# Designing a minibinder against a DUF86 domain-containing protein

The target is a DUF86 domain-containing protein: MKRSEAELINEATQHLTRLSGYVERSDLSDDIVFDAVCMRLSAAIDALSRIEETRRIALFGDNWRAMWGLRNRIAHGYVTVDRASVEATVRTDVPELIATLVDAAHRRSTGHPT

Starting binder: NEEEEIEFLEEIIEDLKDFLEDLEEKVKEEEEKAKKKGKGPSSWLIFLKKMVKFAKHLIKVAERRLRRLR

Structure prediction before any mutation:
């Protein structure tokens, strides 16, 4: 059965929130934290990849290619993923992504803007 | 400190076990879809299986560290 956009957004948001909590409690220099963050990040991006393409473009624009590229690098050579790149993504991109997804979820729950 | 690290490891291990359970359920679902279509495993199913293997490894590593600290 095909999951709705709202379900996919919620799933991705949960993964991103969880990985942010790992980093708040520790840091990416810890291999366990780094690996857990990479796993959650990949899962979040994968959930978002299942949203219809037109909606993905509306939500993420040109940023989608970079997100998907990161997920593919993690999937194919994750021990070779640059730690600085992951840290920058978590510090800079993840907070913005969470805000985008929360806003998208809110708009759907209210039904229409005023 | 060590008490905070122990608490964090306990929490992240529980979290990873929940994540693994979700991954394993997705693998089961995707394997059933592949059987019905009569096609080989999709790239998605291959990815999911890699994630299961990795999650299991990470849980073991984290459990080992937790035991050393306790």
């Amino acid at each position: 059965m095909k999951r709705s956009e709202a379900e996919l957004i919620n799933e991705a948001t949960q993964h991103l929130t969880r990985l942010s909590g790992y980093v708040e409690r520790s840091d990416l220099s810890d291999d366990i934290v780094f690996d857990a963050v990479c796993m959650r990040l990949s899962a979040a991006i994968d959930a978002l990849s299942r949203i219809e393409e037109t909606r993905r473009i509306a939500l993420f624009g040109d940023n989608w290619r970079a997100m998907w590229g990161l997920r593919n690098r993690i999937a194919h050579g994750y021990v070779t993923v640059d730690r600085a790149s992951v840290e920058a993504t978590v510090r800079t991109d993840v907070p913005e992504l969470i805000a985008t997804l929360v806003d998208a979820a809110h708009r759907r729950s209210t039904g229409h803007p005023t | 400190n060590e008490e905070e690290e122990i608490e964090f490891l306990e929490e992240i291990i529980e979290d990873l076990k929940d994540f693994l359970e979700d991954l394993e359920e997705k693998v089961k679902e995707e394997e059933e879809k592949a059987k019905k279509k009569g096609k080989g495993p999709s790239s998605w199913l291959i990815f999911l299986k890699k994630m299961v293997k990795f999650a299991k490894h990470l849980i073991k590593v984290a459990e080992r560290r937790l035991r050393r600290l306790r």

All structures and effects on binding described here are computed predictions, not laboratory measurements.

## Around target Arg18, Tyr22 and Arg25

Q: Binder Asp15 forms salt bridges with target Arg18 and Arg40 and a hydrogen bond with Tyr22, while binder Phe47 lies against target Ser42, Asp46, Arg71 and Ala75. Does D15H with F47L weaken binding?

A: Yes, predicted binding falls far below that of the starting design, which remains the baseline. The histidine makes hydrogen bonds but no salt bridges, and the leucine only grazes target Arg71 and Ala75. Lost charge and lost aromatic surface may both contribute.

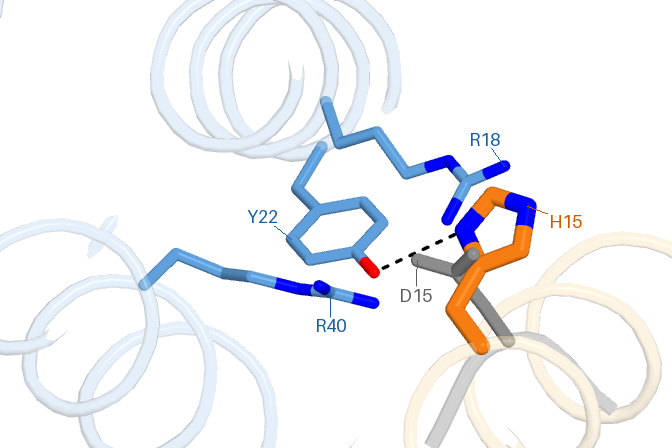
D15H, with the old side chain in gray, the new one in orange, and target Arg18, Tyr22 and Arg40 in blue. Each close-up shows one of several predicted models, with close polar atoms joined by dashes; the text counts only contacts that most of the models share.

Q: D15E lengthens the same aspartate, and W44F shrinks a binder ring resting on target Asp46 and Arg50. Would one anticipate weaker binding than the baseline's?

A: No, comparable binding is predicted, and the baseline stays. Binder Glu15 keeps the bonds to target Arg18 and Tyr22, though not Arg40, and the phenylalanine touches what tryptophan did. Preserving charge and aromatic character seems sufficient.

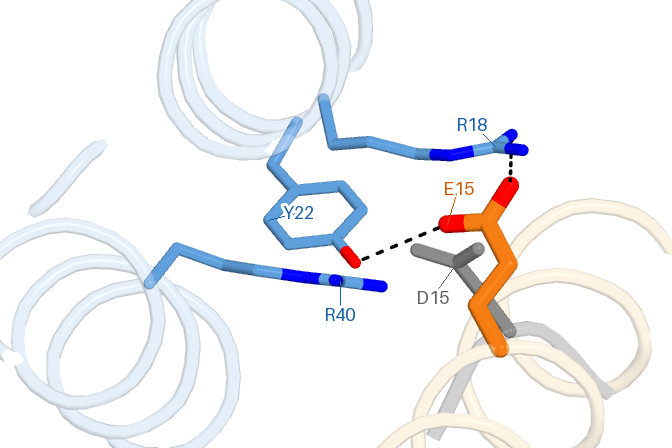
D15E beside target Arg18, Tyr22 and Arg40.

Q: Binder Glu11 pairs with target Arg25, as binder Asp15 does with target Arg18 and Arg40. Does E11A with D15S improve binding?

A: No, it makes predicted binding much worse. The alanine has no lasting contact, and the serine hydrogen-bonds to target Tyr22 and Arg40. Neutral hydrogen bonds are probably a poor replacement for negative charge on this arginine-rich surface.

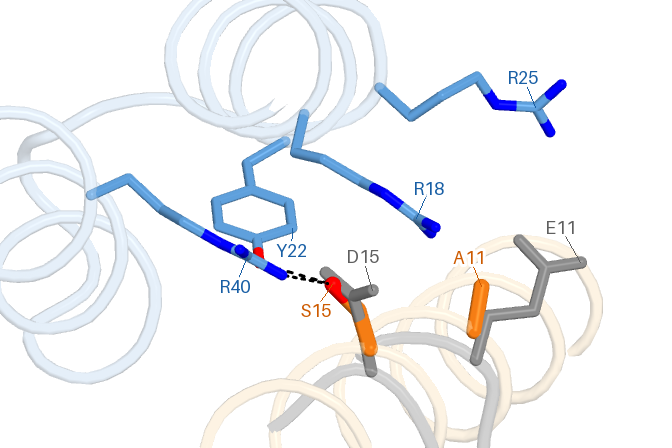
D15S and E11A with target Arg18, Tyr22, Arg25 and Arg40.

Q: Binder Phe8 nestles among target Tyr22, Arg25, Ser26 and Val33, and binder Leu16 brushes target Ala36. Does F8L with L16V weaken binding?

A: No, modelled binding looks unaffected, and neither substitution is kept. The new leucine retains target Tyr22 and Arg25, while the valine meets target Met39. Fresh contacts nearby, including binder Leu9 with target Ile32, may offset the missing ring.

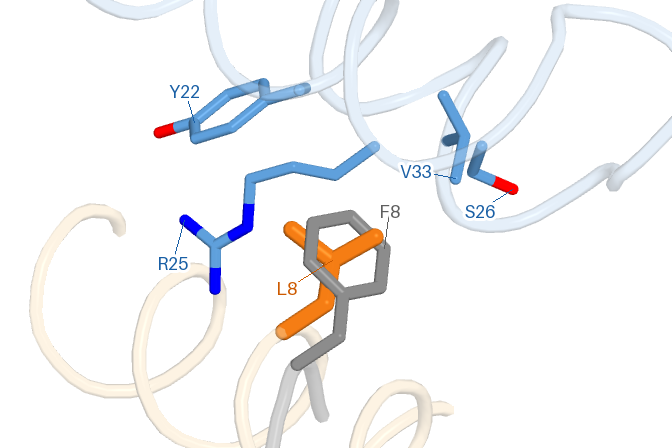
F8L among target Tyr22, Arg25, Ser26 and Val33.

Q: D15Q removes the charge facing target Arg18 and Arg40, and R65Y replaces a binder arginine that pairs with target Asp30 and touches Ile32. Would one expect this variant to bind less well?

A: Yes, much weaker binding is expected. The glutamine still hydrogen-bonds to target Tyr22 and the tyrosine still touches target Ile32. Both positions lose their salt bridges, a plausible cause that cannot be divided between them.

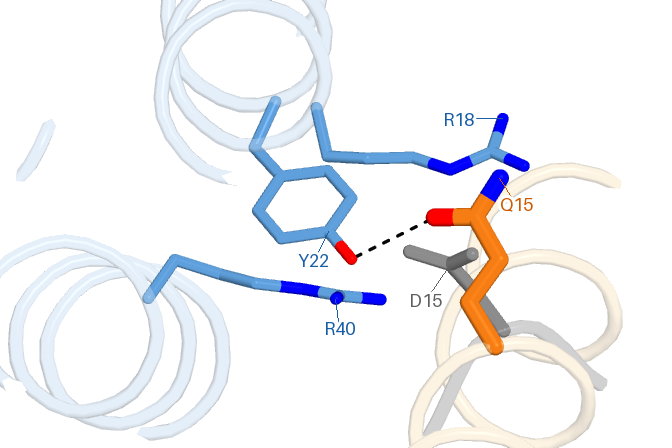
D15Q facing target Arg18, Tyr22 and Arg40.

Q: Binder Glu11 has its salt bridge to target Arg25, and binder Lys50 just reaches target Ala75. Does E11I with K50G improve binding?

A: No, the prediction is roughly neutral, so the baseline stands. The isoleucine skims target Arg25 and the glycine has no stable partner. That salt bridge appears dispensable, which hints that D15S was the costlier half of the earlier pairing with E11A.

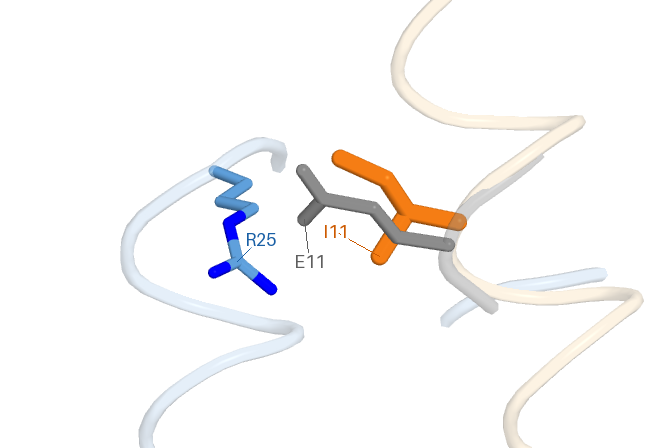
E11I next to target Arg25.

## Around target Ile32, Asp35 and Met39

Q: Binder Phe19 sits against target His15, Met39, Arg40 and Ala43, a helical turn from binder Asp15 and its arginine partners. Does D15I with F19E weaken binding?

A: Yes, predicted binding drops sharply. The binder cannot be placed reliably on the target, so no contacts explain the result. On chemical grounds, the pair seems mismatched, putting a hydrocarbon beside arginines and a charge on a partly nonpolar patch.

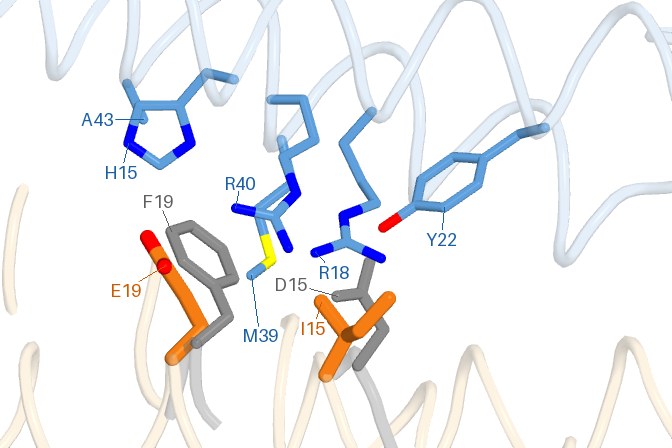
F19E and D15I with target His15, Arg18, Tyr22, Met39, Arg40 and Ala43.

Q: E11D shortens the binder acid paired with target Arg25, and L58V trims a side chain touching target Ile32, Asp35 and Ala36. Would one anticipate poorer binding?

A: No, better binding is predicted, and both substitutions enter the baseline. Binder Asp11 keeps the salt bridge and also rests against target Arg25, while binder Val58 contacts target Asp35 and Met39. Shorter side chains may fit more snugly, though neither substitution is tested alone.

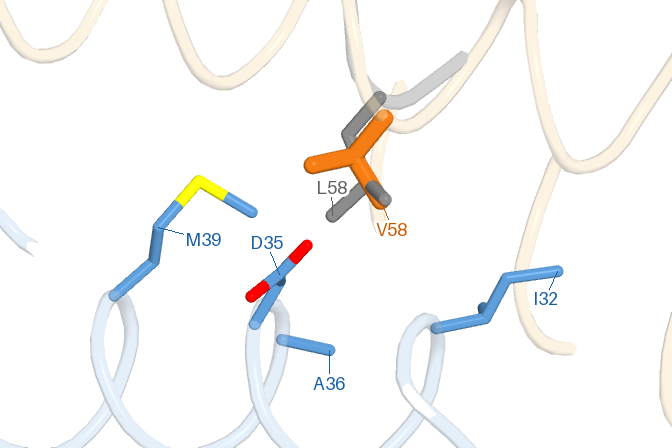
L58V with target Ile32, Asp35, Ala36 and Met39.

Q: In this new baseline, binder Phe8 still touches target Tyr22, Arg25, Ser26 and Val33, and binder Arg65 meets target Asp30 and Ile32. Does F8V with R65W improve binding?

A: No, computed binding is far worse. The valine reaches only target Arg25, and the tryptophan keeps target Ile32 without the Asp30 salt bridge. Valine may be too short where leucine sufficed, but the bulky tryptophan could also be responsible.

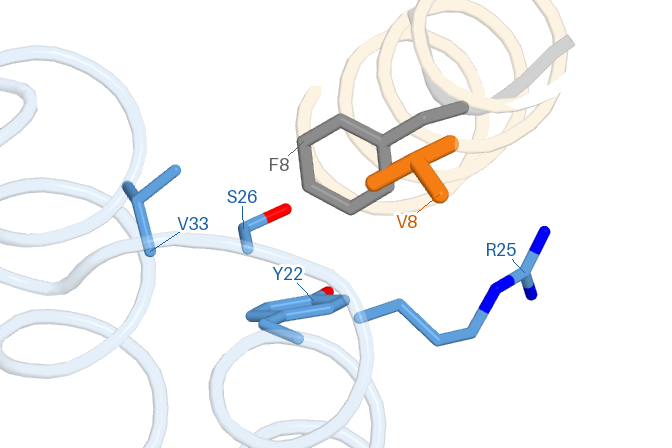
F8V with target Tyr22, Arg25, Ser26 and Val33.

Q: F8Q makes that same binder position polar, and F19Y adds a hydroxyl to the ring against target His15, Met39, Arg40 and Ala43. Does the pair weaken binding?

A: Yes, the predicted loss is large. The glutamine makes only glancing contact, and the tyrosine holds target Met39 and Ala43 but leaves His15 and Arg40. Reduced nonpolar packing at either site could account for it.

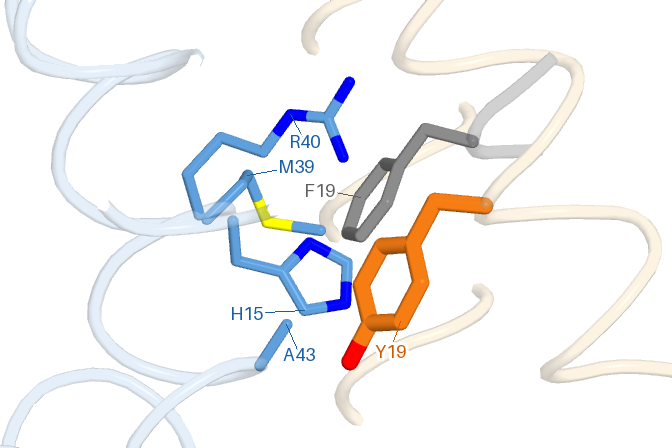
F19Y beside target His15, Met39, Arg40 and Ala43.

Q: Binder Glu7 hardly reaches target Arg25, while binder Val58 lies on target Asp35 and Met39. Would one expect E7D with V58K to bind less well than the baseline?

A: Yes, far weaker binding is expected. Binder Asp7 stays marginal. The lysine gains a salt bridge to target Asp35 but leaves Met39, and binder Val61 loses target Ile32. The new charge pair apparently fails to repay the lost hydrophobic contact.

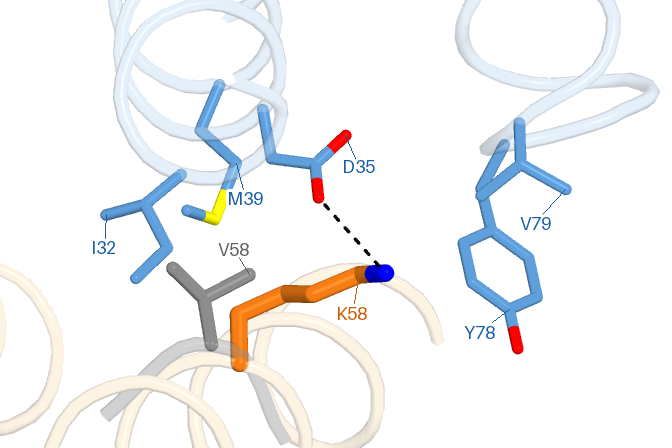
V58K near target Ile32, Asp35, Met39, Tyr78 and Val79.

Q: Binder Ala62 touches target Ile32, a turn beyond binder Val58 on target Asp35 and Met39. Does enlarging both, with V58W and A62L, improve binding?

A: No, it greatly worsens modelled binding. Both new residues touch target Ile32, and the tryptophan hydrogen-bonds to target Asp35. However, binder Phe8 loses target Tyr22, Ser26 and Val33, suggesting that bulk on the binder's second helix displaces its first.

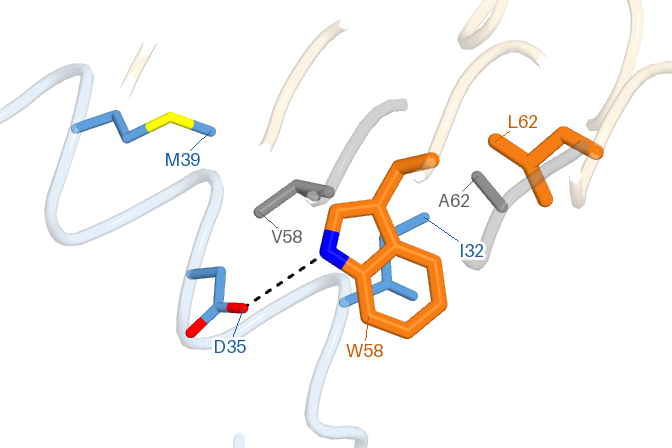
V58W and A62L with target Ile32, Asp35 and Met39.

## The aromatic side chains of the binder's second helix

Q: In the baseline, binder Trp44 leans on target Asp46 and Arg50, and binder Phe47 on target Arg71 and Ala75. Does W44Y with F47Y weaken binding?

A: No, it strengthens predicted binding, and both substitutions are carried forward. Binder Tyr44 hydrogen-bonds to target Asp46 and stays against Arg50. Binder Tyr47 keeps the old contacts, touches target Asp46, and hydrogen-bonds to the side chain and backbone of target Ser42. Hydroxyl-bearing rings probably suit this polar patch, although the gain belongs to the pair.

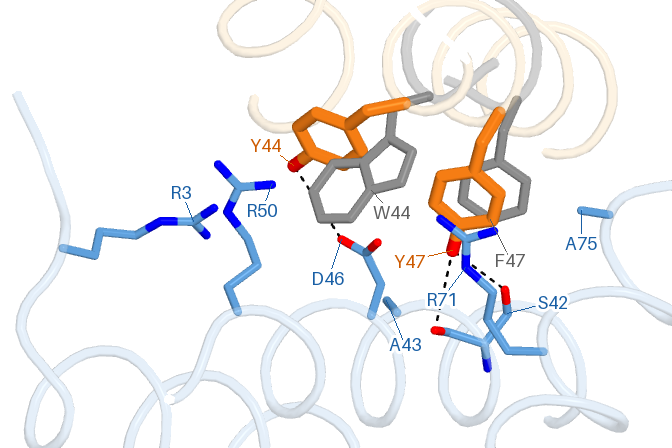
F47Y and W44Y with target Ser42, Asp46, Arg50, Arg71 and Ala75.

Q: Binder Phe54 covers target Asp35 and Met39, and binder Arg65 engages target Asp30 and Ile32. Would one anticipate weaker binding from F54M with R65M?

A: No, similar binding is predicted, and the baseline is unchanged. Binder Met54 touches target Met39 and Tyr78, while binder Met65 makes no persistent contact. The salt bridge to target Asp30 therefore seems optional, and its loss alone is unlikely to explain the R65Y and R65W trials.

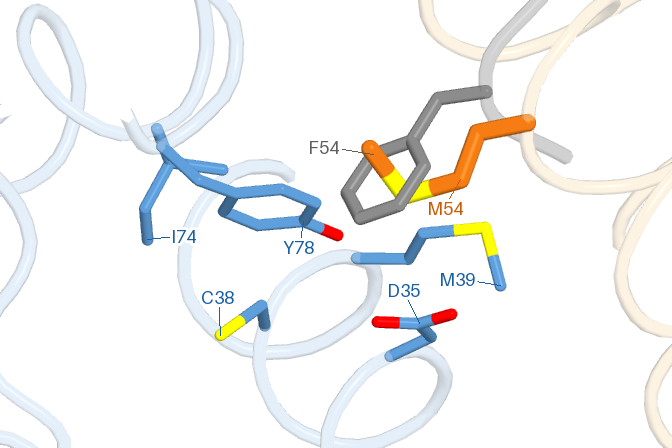
F54M among target Asp35, Cys38, Met39, Ile74 and Tyr78.

Q: Binder Asp15 now contacts target Arg18 and Tyr22, and binder Tyr47 spans target Ser42, Asp46, Arg71 and Ala75. Does D15Y with Y47D improve binding?

A: No, predicted binding is much worse. Binder Tyr15 moves to target His15, Met39 and Arg40, and binder Asp47 sits by target Ala75 and hydrogen-bonds to His76. The binder appears to shift, perhaps because it lacks both the salt bridge to target Arg18 and the bonds to Ser42.

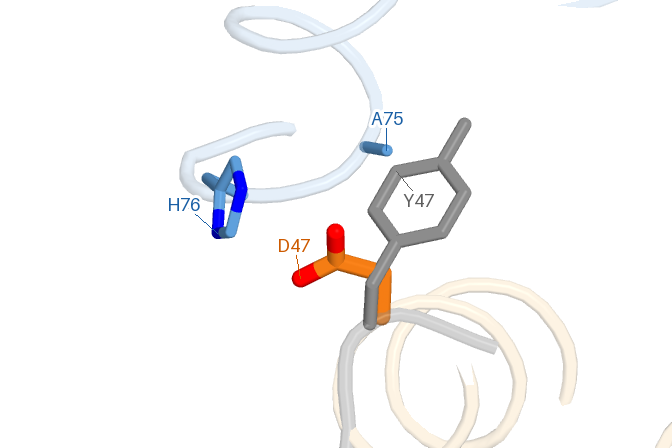
Y47D near target Ala75 and His76, with the old binder laid onto the new pose.

Q: Binder Tyr44 meets target Asp46 and Arg50, and binder Phe54 meets target Asp35 and Met39. Does Y44W with F54W weaken binding?

A: No, computed binding looks about the same, and neither substitution is adopted. Binder Trp44 rests on the same partners. Binder Trp54 hydrogen-bonds to target Asp35 and extends to Cys38, Ile74 and Tyr78. Either the added surface brings little, or it balances the hydrogen bond lost at binder position 44.

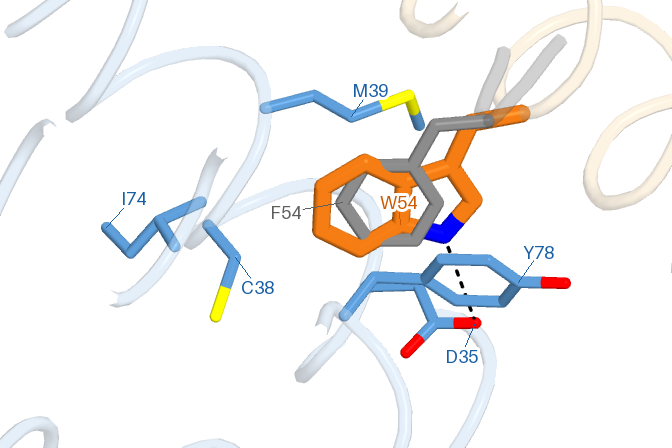
F54W with target Asp35, Cys38, Met39, Ile74 and Tyr78.

## The charged rim and the binder's interface alanines

Q: Binder Asp15 pairs with target Arg18 and touches Tyr22. Binder Lys26 pairs with target Glu11 but lies near the like-charged target Arg3. Would one expect D15V with K26D to bind less well?

A: Yes, a steep decline is expected. Binder Asp26 trades target Glu11 for a salt bridge with Arg3, while the valine merely touches target Arg18. The result fits a need for negative charge at binder position 15, though the charge reversal may contribute.

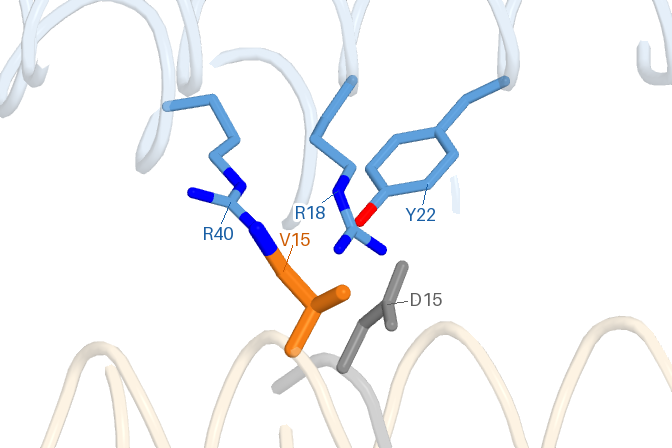
D15V with target Arg18, Tyr22 and Arg40.

Q: Binder Lys50 brushes target Ala75 and His76, and binder Ala62 abuts target Ile32. Does K50L with A62W improve binding?

A: No, modelled binding is far poorer. The leucine remains peripheral, while the tryptophan contacts target Ile32 and Val33, and binder Phe8 loses the latter. Since glycine was tolerated at binder position 50, crowding at position 62 is the likelier explanation.

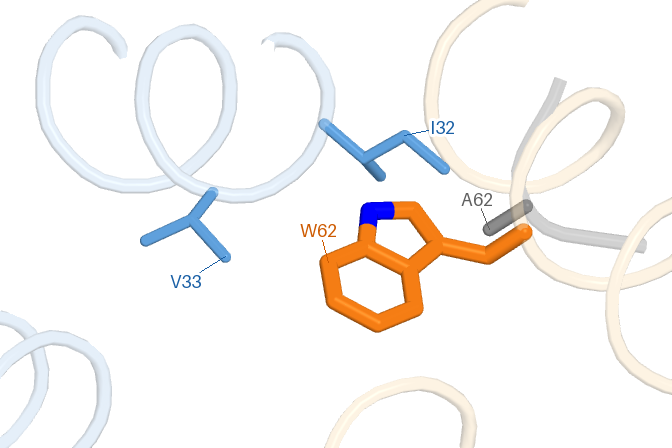
A62W against target Ile32 and Val33.

Q: Binder Glu29 has no regular target partner, and binder Ala55 lightly touches target Met39. Does E29S with A55R weaken binding?

A: Yes, predicted binding is much weaker. The serine remains unengaged, and the arginine lies against target Met39, which binder Met51 no longer touches. A large charged group may disrupt this hydrophobic patch, even though binder Asp15 regains bonds to target Tyr22 and Arg40.

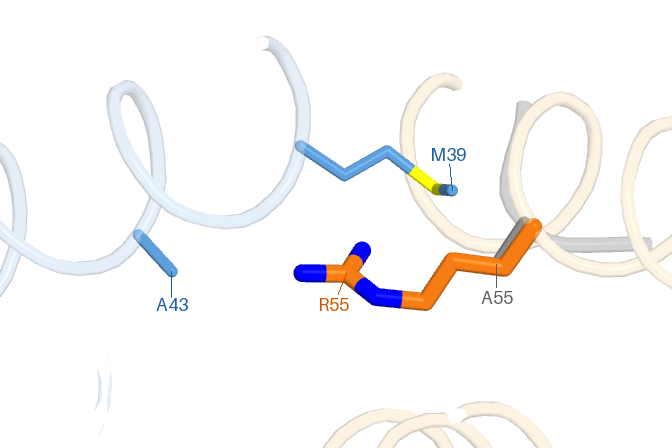
A55R beside target Met39 and Ala43.

## The whole interface

The best design carries E11D, W44Y, F47Y and L58V, and is predicted to bind far better than the start, with a confidently modelled interface.

Final binder: NEEEEIEFLEDIIEDLKDFLEDLEEKVKEEEEKAKKKGKGPSSYLIYLKKMVKFAKHVIKVAERRLRRLR

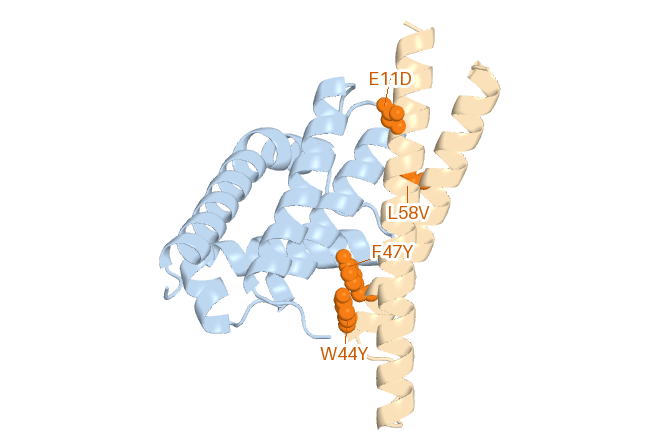
The final complex, with the target in pale blue, the binder in pale orange, and side chains that differ from the start as orange spheres.

Because substitutions come in pairs, preferences at single positions are inferences. On the binder's first helix, the predictions most consistently favor an acid at position 15, facing target Arg18: glutamate is tolerated, whereas every variant without the charge fares much worse. They also favor a sizeable hydrophobic residue, phenylalanine or leucine, at position 8, and phenylalanine at 19 against target Met39. Aspartate suits binder position 11, although its charge appears optional.

On the binder's second helix, the predictions favor tyrosines at 44 and 47, which combine packing with hydrogen bonds to target Asp46 and Ser42. Binder position 44 also accepts other aromatic rings, and 54 accepts phenylalanine, methionine or tryptophan. Toward target Ile32 and Met39, compact nonpolar residues are preferred, namely binder Ala55, Val58 and Ala62.

The changes to avoid in the binder are removing the acid at 15, putting short or polar residues at 8, adding polarity at 19, giving up the ring at 47, placing a ring at 65, and crowding 55, 58 or 62 with large side chains. Such variants are predicted to bind much less well even when they form new contacts.